Side-chain changes in a minibinder against an Xcc1710-like domain

The target is an Xcc1710-like domain-containing protein from Betaproteobacteria, and the sequence used here may represent a single domain of it.

Target sequence: MKLHPKITVGQYAITGQGPGYVSVNGRRLEHSLIITPLQLDDTWPVARPEDLQTEHLLPLLDFQCDVVLLGTGLRQRFPSPALLRPLIEARIGVEVMDTAAACRTYHILTSEGRAVVAALIVEKPTP

Starting minibinder, 65 residues: MSERARRAYRIYRAYIDRGMEEELKRLVREYTPDMPYEDLKEYIKLGIMSRSMDRLIERLREVLQ

The two are predicted to dock like this:
């Protein structure tokens, strides 16, 4: 009997990244997003890391995940610990990095079968 | 809490326990100038990690040796 290939029907994969976009399943998305292998929300209303507020992070409490990868846009930024505390109190690990690094880390962790959520700020490039 | 986060916390505690908090503040200003010292303390206490903290944590360890 041949081994069955691992079938990832309906999974959301990050397939590319650049200034102003993240590609999911080959489609360029030019908006901030929250992604797991099973769910994609490409309407996350955080256009810049400076706009991040607690209400933007509360939806992350509804995922059954071990770790949140917070992609802070084009450069590494440091959100206030007060914003991140509710995740920590719910025993969700938080890793903060620029969005490009978050995309690469998401790919690795999902390939390992980890329960991960990526919250990715997709900043528009300056004119 | 990840192993990186536990290591960072142990190093931080060593500075506090040895009365070296002023040296810690100085190194934070040097290595992570965009991050207020009080926020960095809370990141470490909460186990929140960032890739830019790796250089700081390694430098903190070297000073303790």
């Amino acid at each position: 009997m041949k081994l069955h290939p691992k079938i990832t029907v309906g999974q959301y994969a990050i397939t590319g990244q650049g200034p102003g976009y993240v590609s999911v399943n080959g489609r360029r998305l030019e908006h901030s997003l929250i992604i797991t292998p099973l769910q994609l929300d490409d309407t996350w209303p955080v256009a810049r890391p400076e706009d991040l507020q607690t209400e933007h992070l509360l939806p992350l409490l509804d995922f059954q995940c071990d770790v949140v990868l917070l992609g802070t846009g084009l450069r590494q930024r440091f959100p206030s610990p007060a914003l991140l505390r509710p995740l920590i109190e719910a025993r969700i690990g938080v890793e903060v990095m620029d969005t490009a690094a978050a995309c690469r880390t998401y790919h690795i962790l999902t390939s390992e079968g980890r329960a991960v959520v990526a919250a990715l700020i997709v900043e528009k490039p300056t004119p | 809490m990840s192993e990186r986060a536990r290591r960072a916390y142990r190093i931080y505690r060593a500075y506090i326990d040895r009365g070296m908090e002023e040296e810690l503040k100085r190194l934070v200003r040097e290595y992570t100038p965009d991050m207020p010292y009080e926020d960095l303390k809370e990141y470490i206490k909460l186990g929140i990690m960032s890739r830019s903290m790796d250089r700081l944590i390694e430098r903190l360890r070297e000073v303790l040796q």

The site on the target has three parts: a loop bearing Q76, F78 and P79, a helix bearing P81, L84, R85 and I88, and a strand that includes V94, E95 and V96. It thus offers nonpolar surface, charged side chains and backbone groups available for hydrogen bonding. The starting binder meets it mainly with helix 3, the loops on either side and the beginning of helix 4.

All structures and binding effects described here are predicted by computation, not measured. Each candidate makes one change to the incumbent, the best design so far, and is judged against it.

1. S52K changes a serine in binder helix 4 that rests against target F78. The predicted effect is neutral, and the starting design remains the incumbent. The lysine touches target Q76 as well as F78, and binder Y43 also reaches F78, but binder R51 loses its contact with target A101. These gains and losses may simply offset one another.

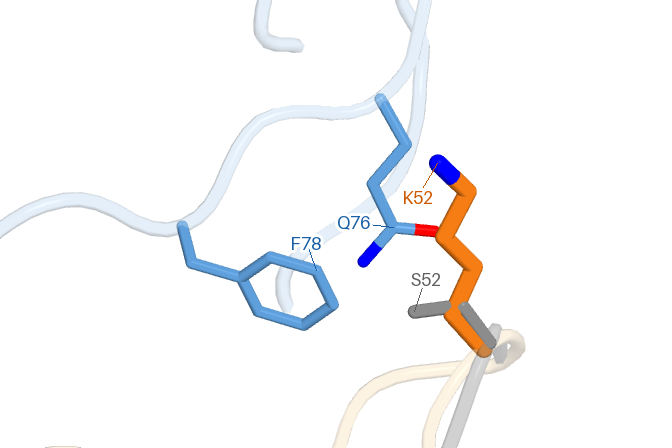
S52K near target Q76 and F78, with the old side chain in gray, the new one in orange and target residues in blue. The close-ups each come from a single predicted structure, whose polar contacts are dashed; the text follows the consensus of the predictions, so the two can differ.

2. M49L alters the binder loop between helices 3 and 4, where the methionine's backbone forms a hydrogen bond with the backbone of target V96. This candidate is predicted to bind worse and is set aside. It has no reliable placement on the target, so its contacts cannot be read. Leucine offers the same backbone groups as methionine, which suggests that the side chain influences whether the loop can settle against the strand.

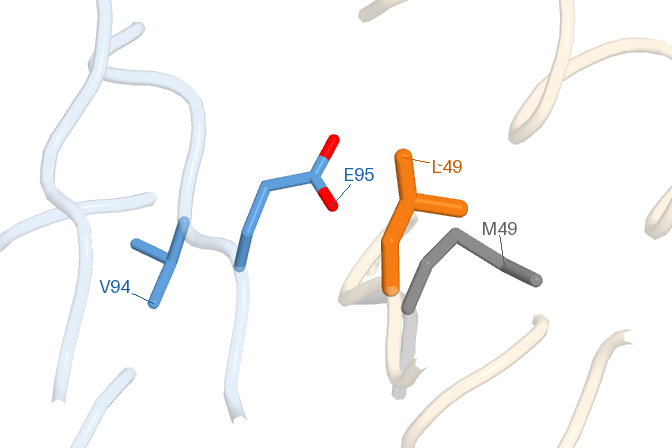
M49L, shown with target V94 and E95.

3. E42K reverses the charge of a glutamate in binder helix 3 that lies against target P81 and forms a salt bridge with target R85. The predicted effect is strongly negative, so the glutamate stays. No dependable bound arrangement emerges. The likely cause is electrostatic, since lysine removes an attraction to the arginine and puts a like charge beside it.

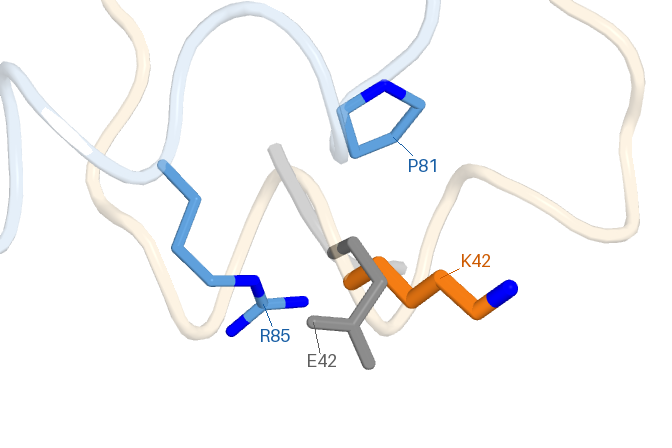
E42K, shown with target P81 and R85.

4. Y43E replaces the next residue of helix 3, a tyrosine that contacts target P81 and L84 and hydrogen bonds to the backbone of target P79. The candidate is predicted to bind much worse and is dropped. Its position on the target is uncertain. Glutamate has neither a broad ring nor a hydroxyl, and it would probably bring an unpaired charge onto a nonpolar surface.

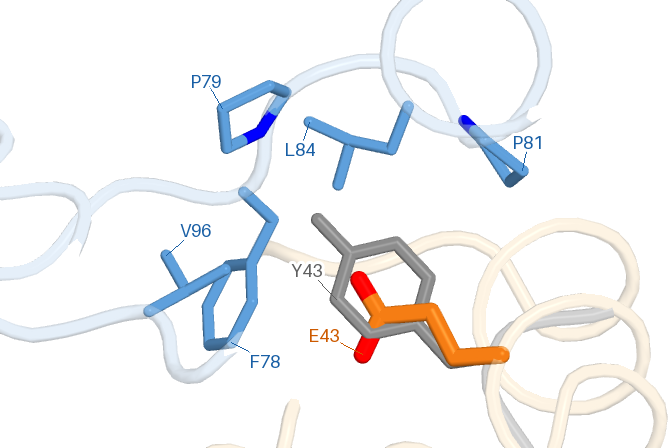
Y43E, with the variant laid onto the earlier design's pose beside target F78, P79, P81, L84 and V96.

5. L46E puts an acid farther along helix 3, where the leucine meets target I88. Here the predicted effect is negative, and leucine is retained. The modelled complex is too uncertain to show new contacts. Leucine and isoleucine shield each other from water, a benefit that a strongly hydrated carboxylate presumably cannot supply.

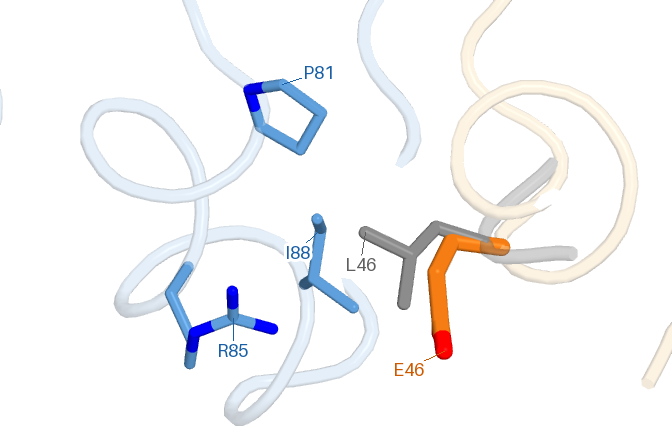
L46E, shown with target P81, R85 and I88.

6. M49I returns to the binder methionine whose backbone pairs with target V96. With isoleucine the design is predicted to bind worse, leaving the incumbent in place. As with leucine, no convincing docked structure results. Both replacements are hydrophobic and close to methionine in size, so their branched shapes may be what this loop accommodates poorly.

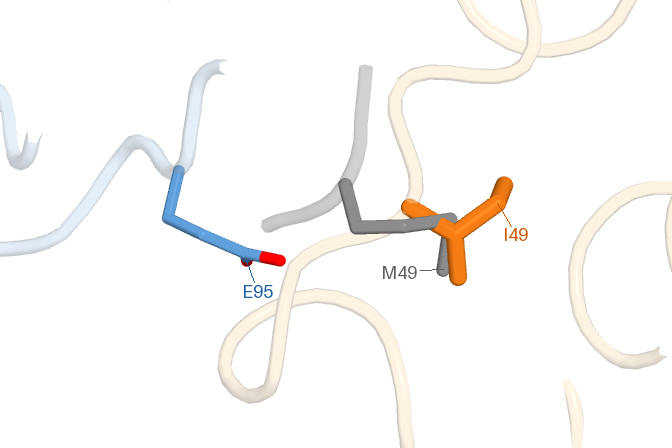
M49I, shown with target E95.

7. T32L changes a binder loop threonine that has no consistent contact with the target. The predicted effect is positive, and this candidate becomes the incumbent. The leucine lies against target F78. Binder Y43 also gains contact with that ring and binder S50 with target V96, while binder R51 parts from target A101. A larger, nonpolar side chain probably helps binder M35 and Y43 cover the phenylalanine.

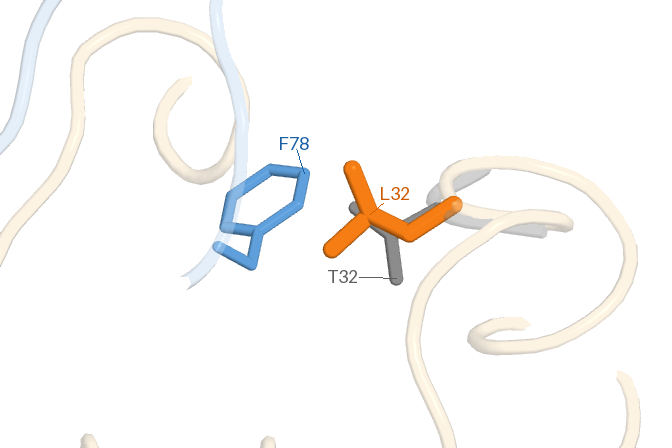
T32L, shown with target F78.

8. M35D, made in the design that now carries L32, replaces another binder loop residue that touches target F78. This candidate is predicted to bind much worse and is discarded. It cannot be placed on the target with confidence. Aspartate is short and charged, so it probably removes nonpolar cover from the ring and is costly to bury there.

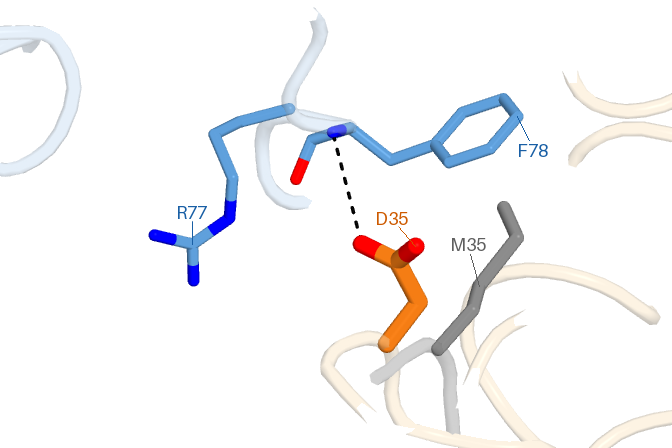
M35D, shown with target R77 and F78.

9. M49A cuts the side chain back to a methyl group at the binder position that pairs with the backbone of target V96. Predicted binding is about the same, and the incumbent keeps its methionine. The alanine makes backbone hydrogen bonds with target V94 and V96 and touches target E95. Elsewhere, the salt bridge from binder R4 to E95 and the contact of binder S50 with V96 disappear. Strand pairing apparently does not require a long side chain, and alanine may avoid the difficulty that branching seems to create.

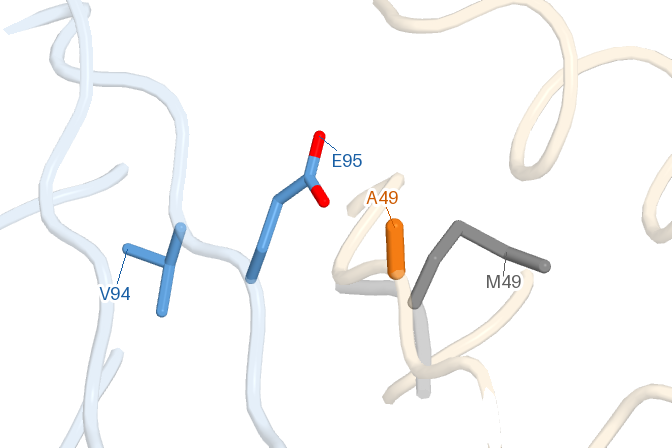
M49A, shown with target V94 and E95.

10. M53V shortens a residue in binder helix 4 that only grazes target F78. The design is predicted to bind better, so V53 joins L32 in the incumbent. The valine itself makes no lasting contact with the target, although binder M49 now touches target E95. The contacts do not readily explain the gain, which may come indirectly from the way helix 4 and the preceding loop sit.

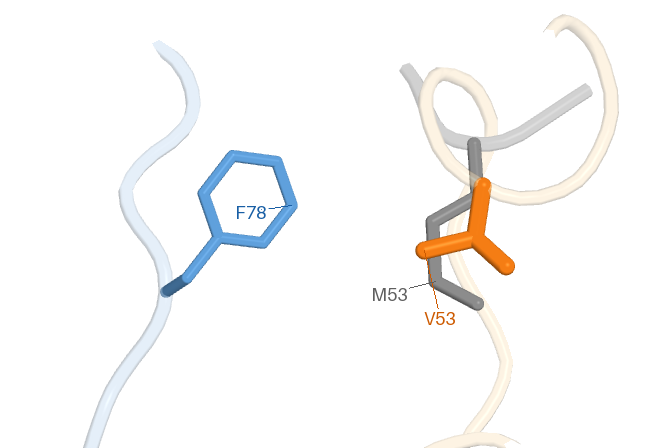
M53V, shown with target F78.

11. L32Y exchanges the binder leucine that lies against target F78 for an aromatic residue. The predicted effect is strongly negative, and L32 stays. Tyrosine still touches F78, so the contacts alone do not account for the loss. Since leucine outperforms both threonine and tyrosine, the position may suit a medium-sized side chain with no polar group.

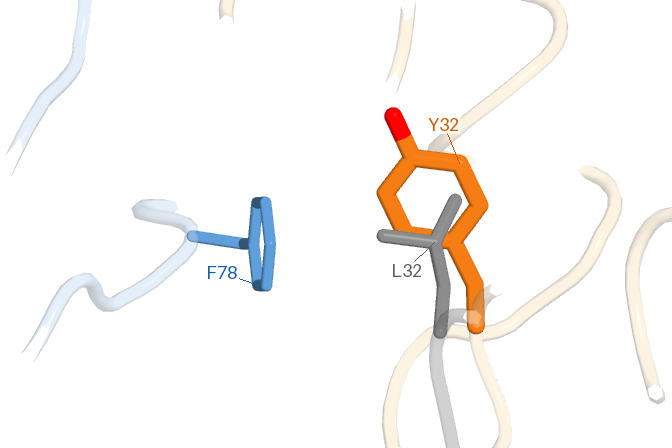
L32Y, shown with target F78.

12. Y43M substitutes a flexible, nonpolar chain for the binder tyrosine, which now contacts target F78, P81 and L84 and hydrogen bonds to the backbone of target P79. Predicted to bind much worse, this candidate is not kept. It yields no trustworthy model of the complex. Taken with Y43E, the result suggests that nonpolar character is not enough and that the ring, its hydroxyl or both are needed. Neither change separates these features.

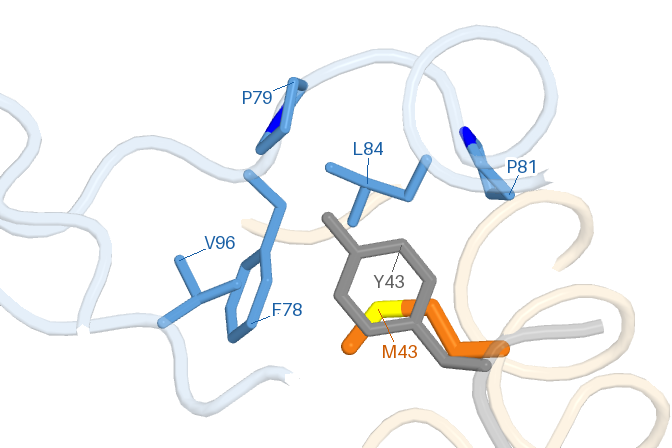
Y43M, shown with target F78, P79, P81, L84 and V96.

13. D39H changes an aspartate in binder helix 3 that touches target P81. The predicted effect is positive, and the incumbent now carries T32L/D39H/M53V. The histidine spans target S80 and P81, and new contacts join binder Y43, L46 and M49 to target P79, R85 and G93, respectively. In exchange, binder R4 loses its salt bridge with target E95, binder I48 leaves target V94, and binder S50 leaves target V96. A mostly neutral ring may fit the start of the target helix better than a carboxylate does, shifting the binder a little as it settles.

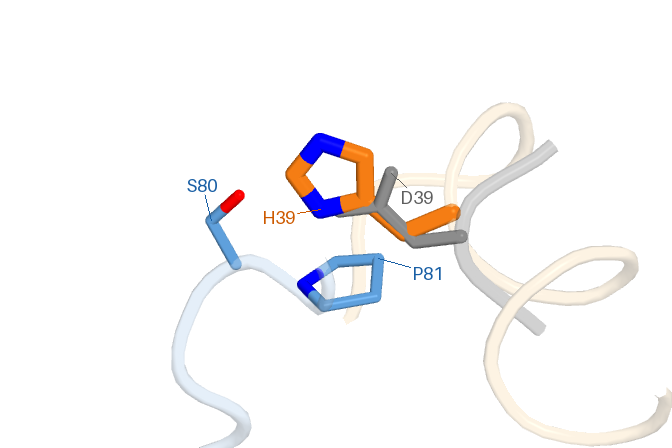
D39H, shown with target S80 and P81.

14. I48Y enlarges a binder loop residue that sits among target P81, L84 and I88. The candidate is predicted to bind worse, so isoleucine remains. The tyrosine contacts target F78, L84, I88 and V94 and hydrogen bonds to the V94 backbone. Binder D34 trades its salt bridge with target R75 for a hydrogen bond to target Q76 and contact with Q76 and F78. Meanwhile, binder E42 loses its salt bridge with target R85, and binder Y43 no longer touches F78. The bulky ring seems to win its contacts by disturbing more useful ones elsewhere.

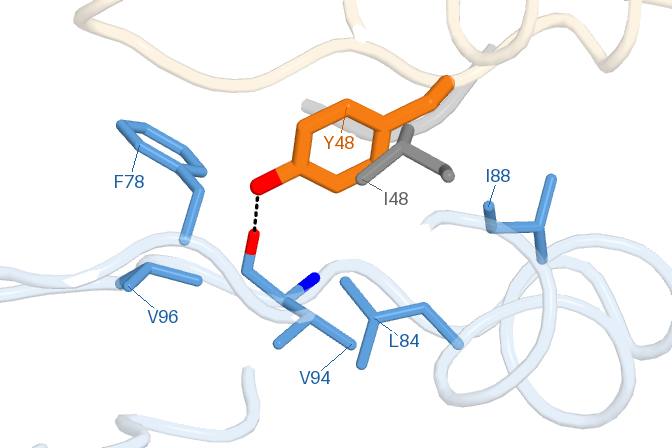
I48Y, with the old binder laid onto the new pose beside target F78, L84, I88, V94 and V96.

15. M49Y places a ring where the binder methionine now touches target G93, V94 and E95 and pairs with the backbone of V94 and V96. The predicted effect is large and negative, and the incumbent stands. Tyrosine preserves the backbone hydrogen bonds and the E95 contact, and binder I48 regains target V94, but position 49 no longer packs against G93 or V94. A rigid ring may be unable to follow the strand surface as a flexible chain can.

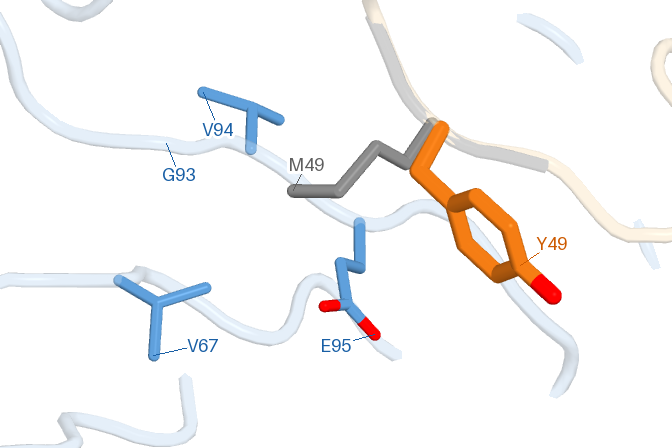
M49Y, shown with target V67, G93, V94 and E95.

16. D34S removes the charge from a binder loop aspartate that forms a salt bridge with target R75. With serine the design is predicted to bind much worse, so D34 is kept. The serine hydrogen bonds to the backbone of target Q76 and touches target R77. These neutral contacts apparently cannot replace a negative charge beside a loop that bears both R75 and R77.

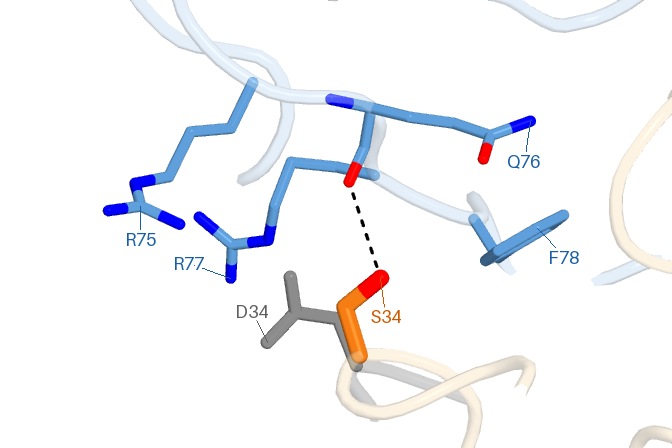
D34S, shown with target R75, Q76, R77 and F78.

17. M49S puts a small polar residue in place of the binder methionine that lies along target G93, V94 and E95 and hydrogen bonds to the strand backbone. The predicted effect is strongly negative, and methionine stays. Like tyrosine, serine keeps the backbone bonds to target V94 and V96 and the E95 contact but loses the packing against G93 and V94. Alanine made the same contacts without penalty in an earlier incumbent, so contacts are not the whole explanation. The hydroxyl may be costly to bury, or methionine may contribute more now that it lies along the strand.

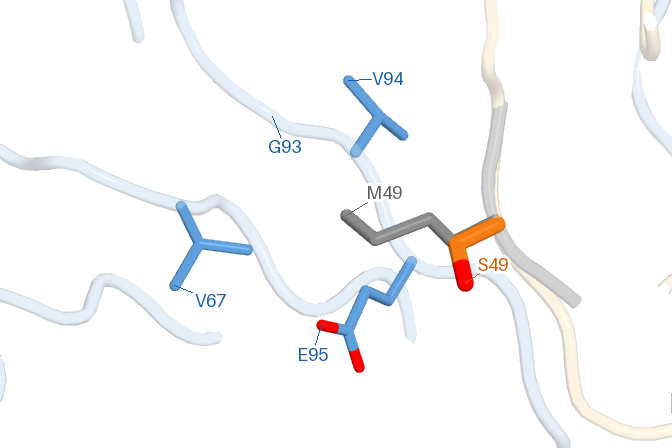
M49S, shown with target V67, G93, V94 and E95.

The best design overall is candidate 13, which carries T32L/D39H/M53V. It is predicted to bind much better than the starting design, and its interface is modelled with confidence.

Final sequence: MSERARRAYRIYRAYIDRGMEEELKRLVREYLPDMPYEHLKEYIKLGIMSRSVDRLIERLREVLQ

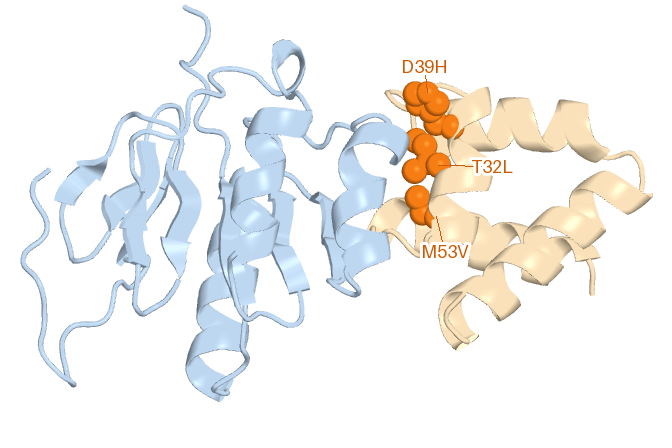
The whole final complex, with the target in pale blue, the binder in pale orange and the side chains changed by T32L/D39H/M53V as orange spheres.

At the target's loop, the predictions favor nonpolar cover for F78 with polar contacts around it. Binder L32, M35 and Y43 meet the ring, binder D34 pairs with target R75, and binder S50 and S52 hydrogen bond to target Q76. Leucine is preferred to threonine or tyrosine at binder position 32, while serine at 34 and aspartate at 35 are strongly disfavored.

Along the target's helix, the predictions favor histidine at binder position 39, glutamate at 42 opposite target R85, and tyrosine at 43, where it combines packing with a hydrogen bond to the backbone of target P79. Aliphatic side chains at binder positions 46 and 48 suit the surface around target L84 and I88. The changes to avoid are a charge reversal at 42, loss of the tyrosine at 43, an acid at 46 and a bulky ring at 48.

At the target's strand, they favor backbone pairing with V94 and V96 through an unbranched, nonpolar residue at binder position 49. Methionine serves, and alanine is tolerated in the one design where it is tried, whereas leucine, isoleucine, tyrosine and serine are all predicted to bind worse. Just outside the interface, valine is favored over methionine at binder position 53, probably through an indirect effect on fit.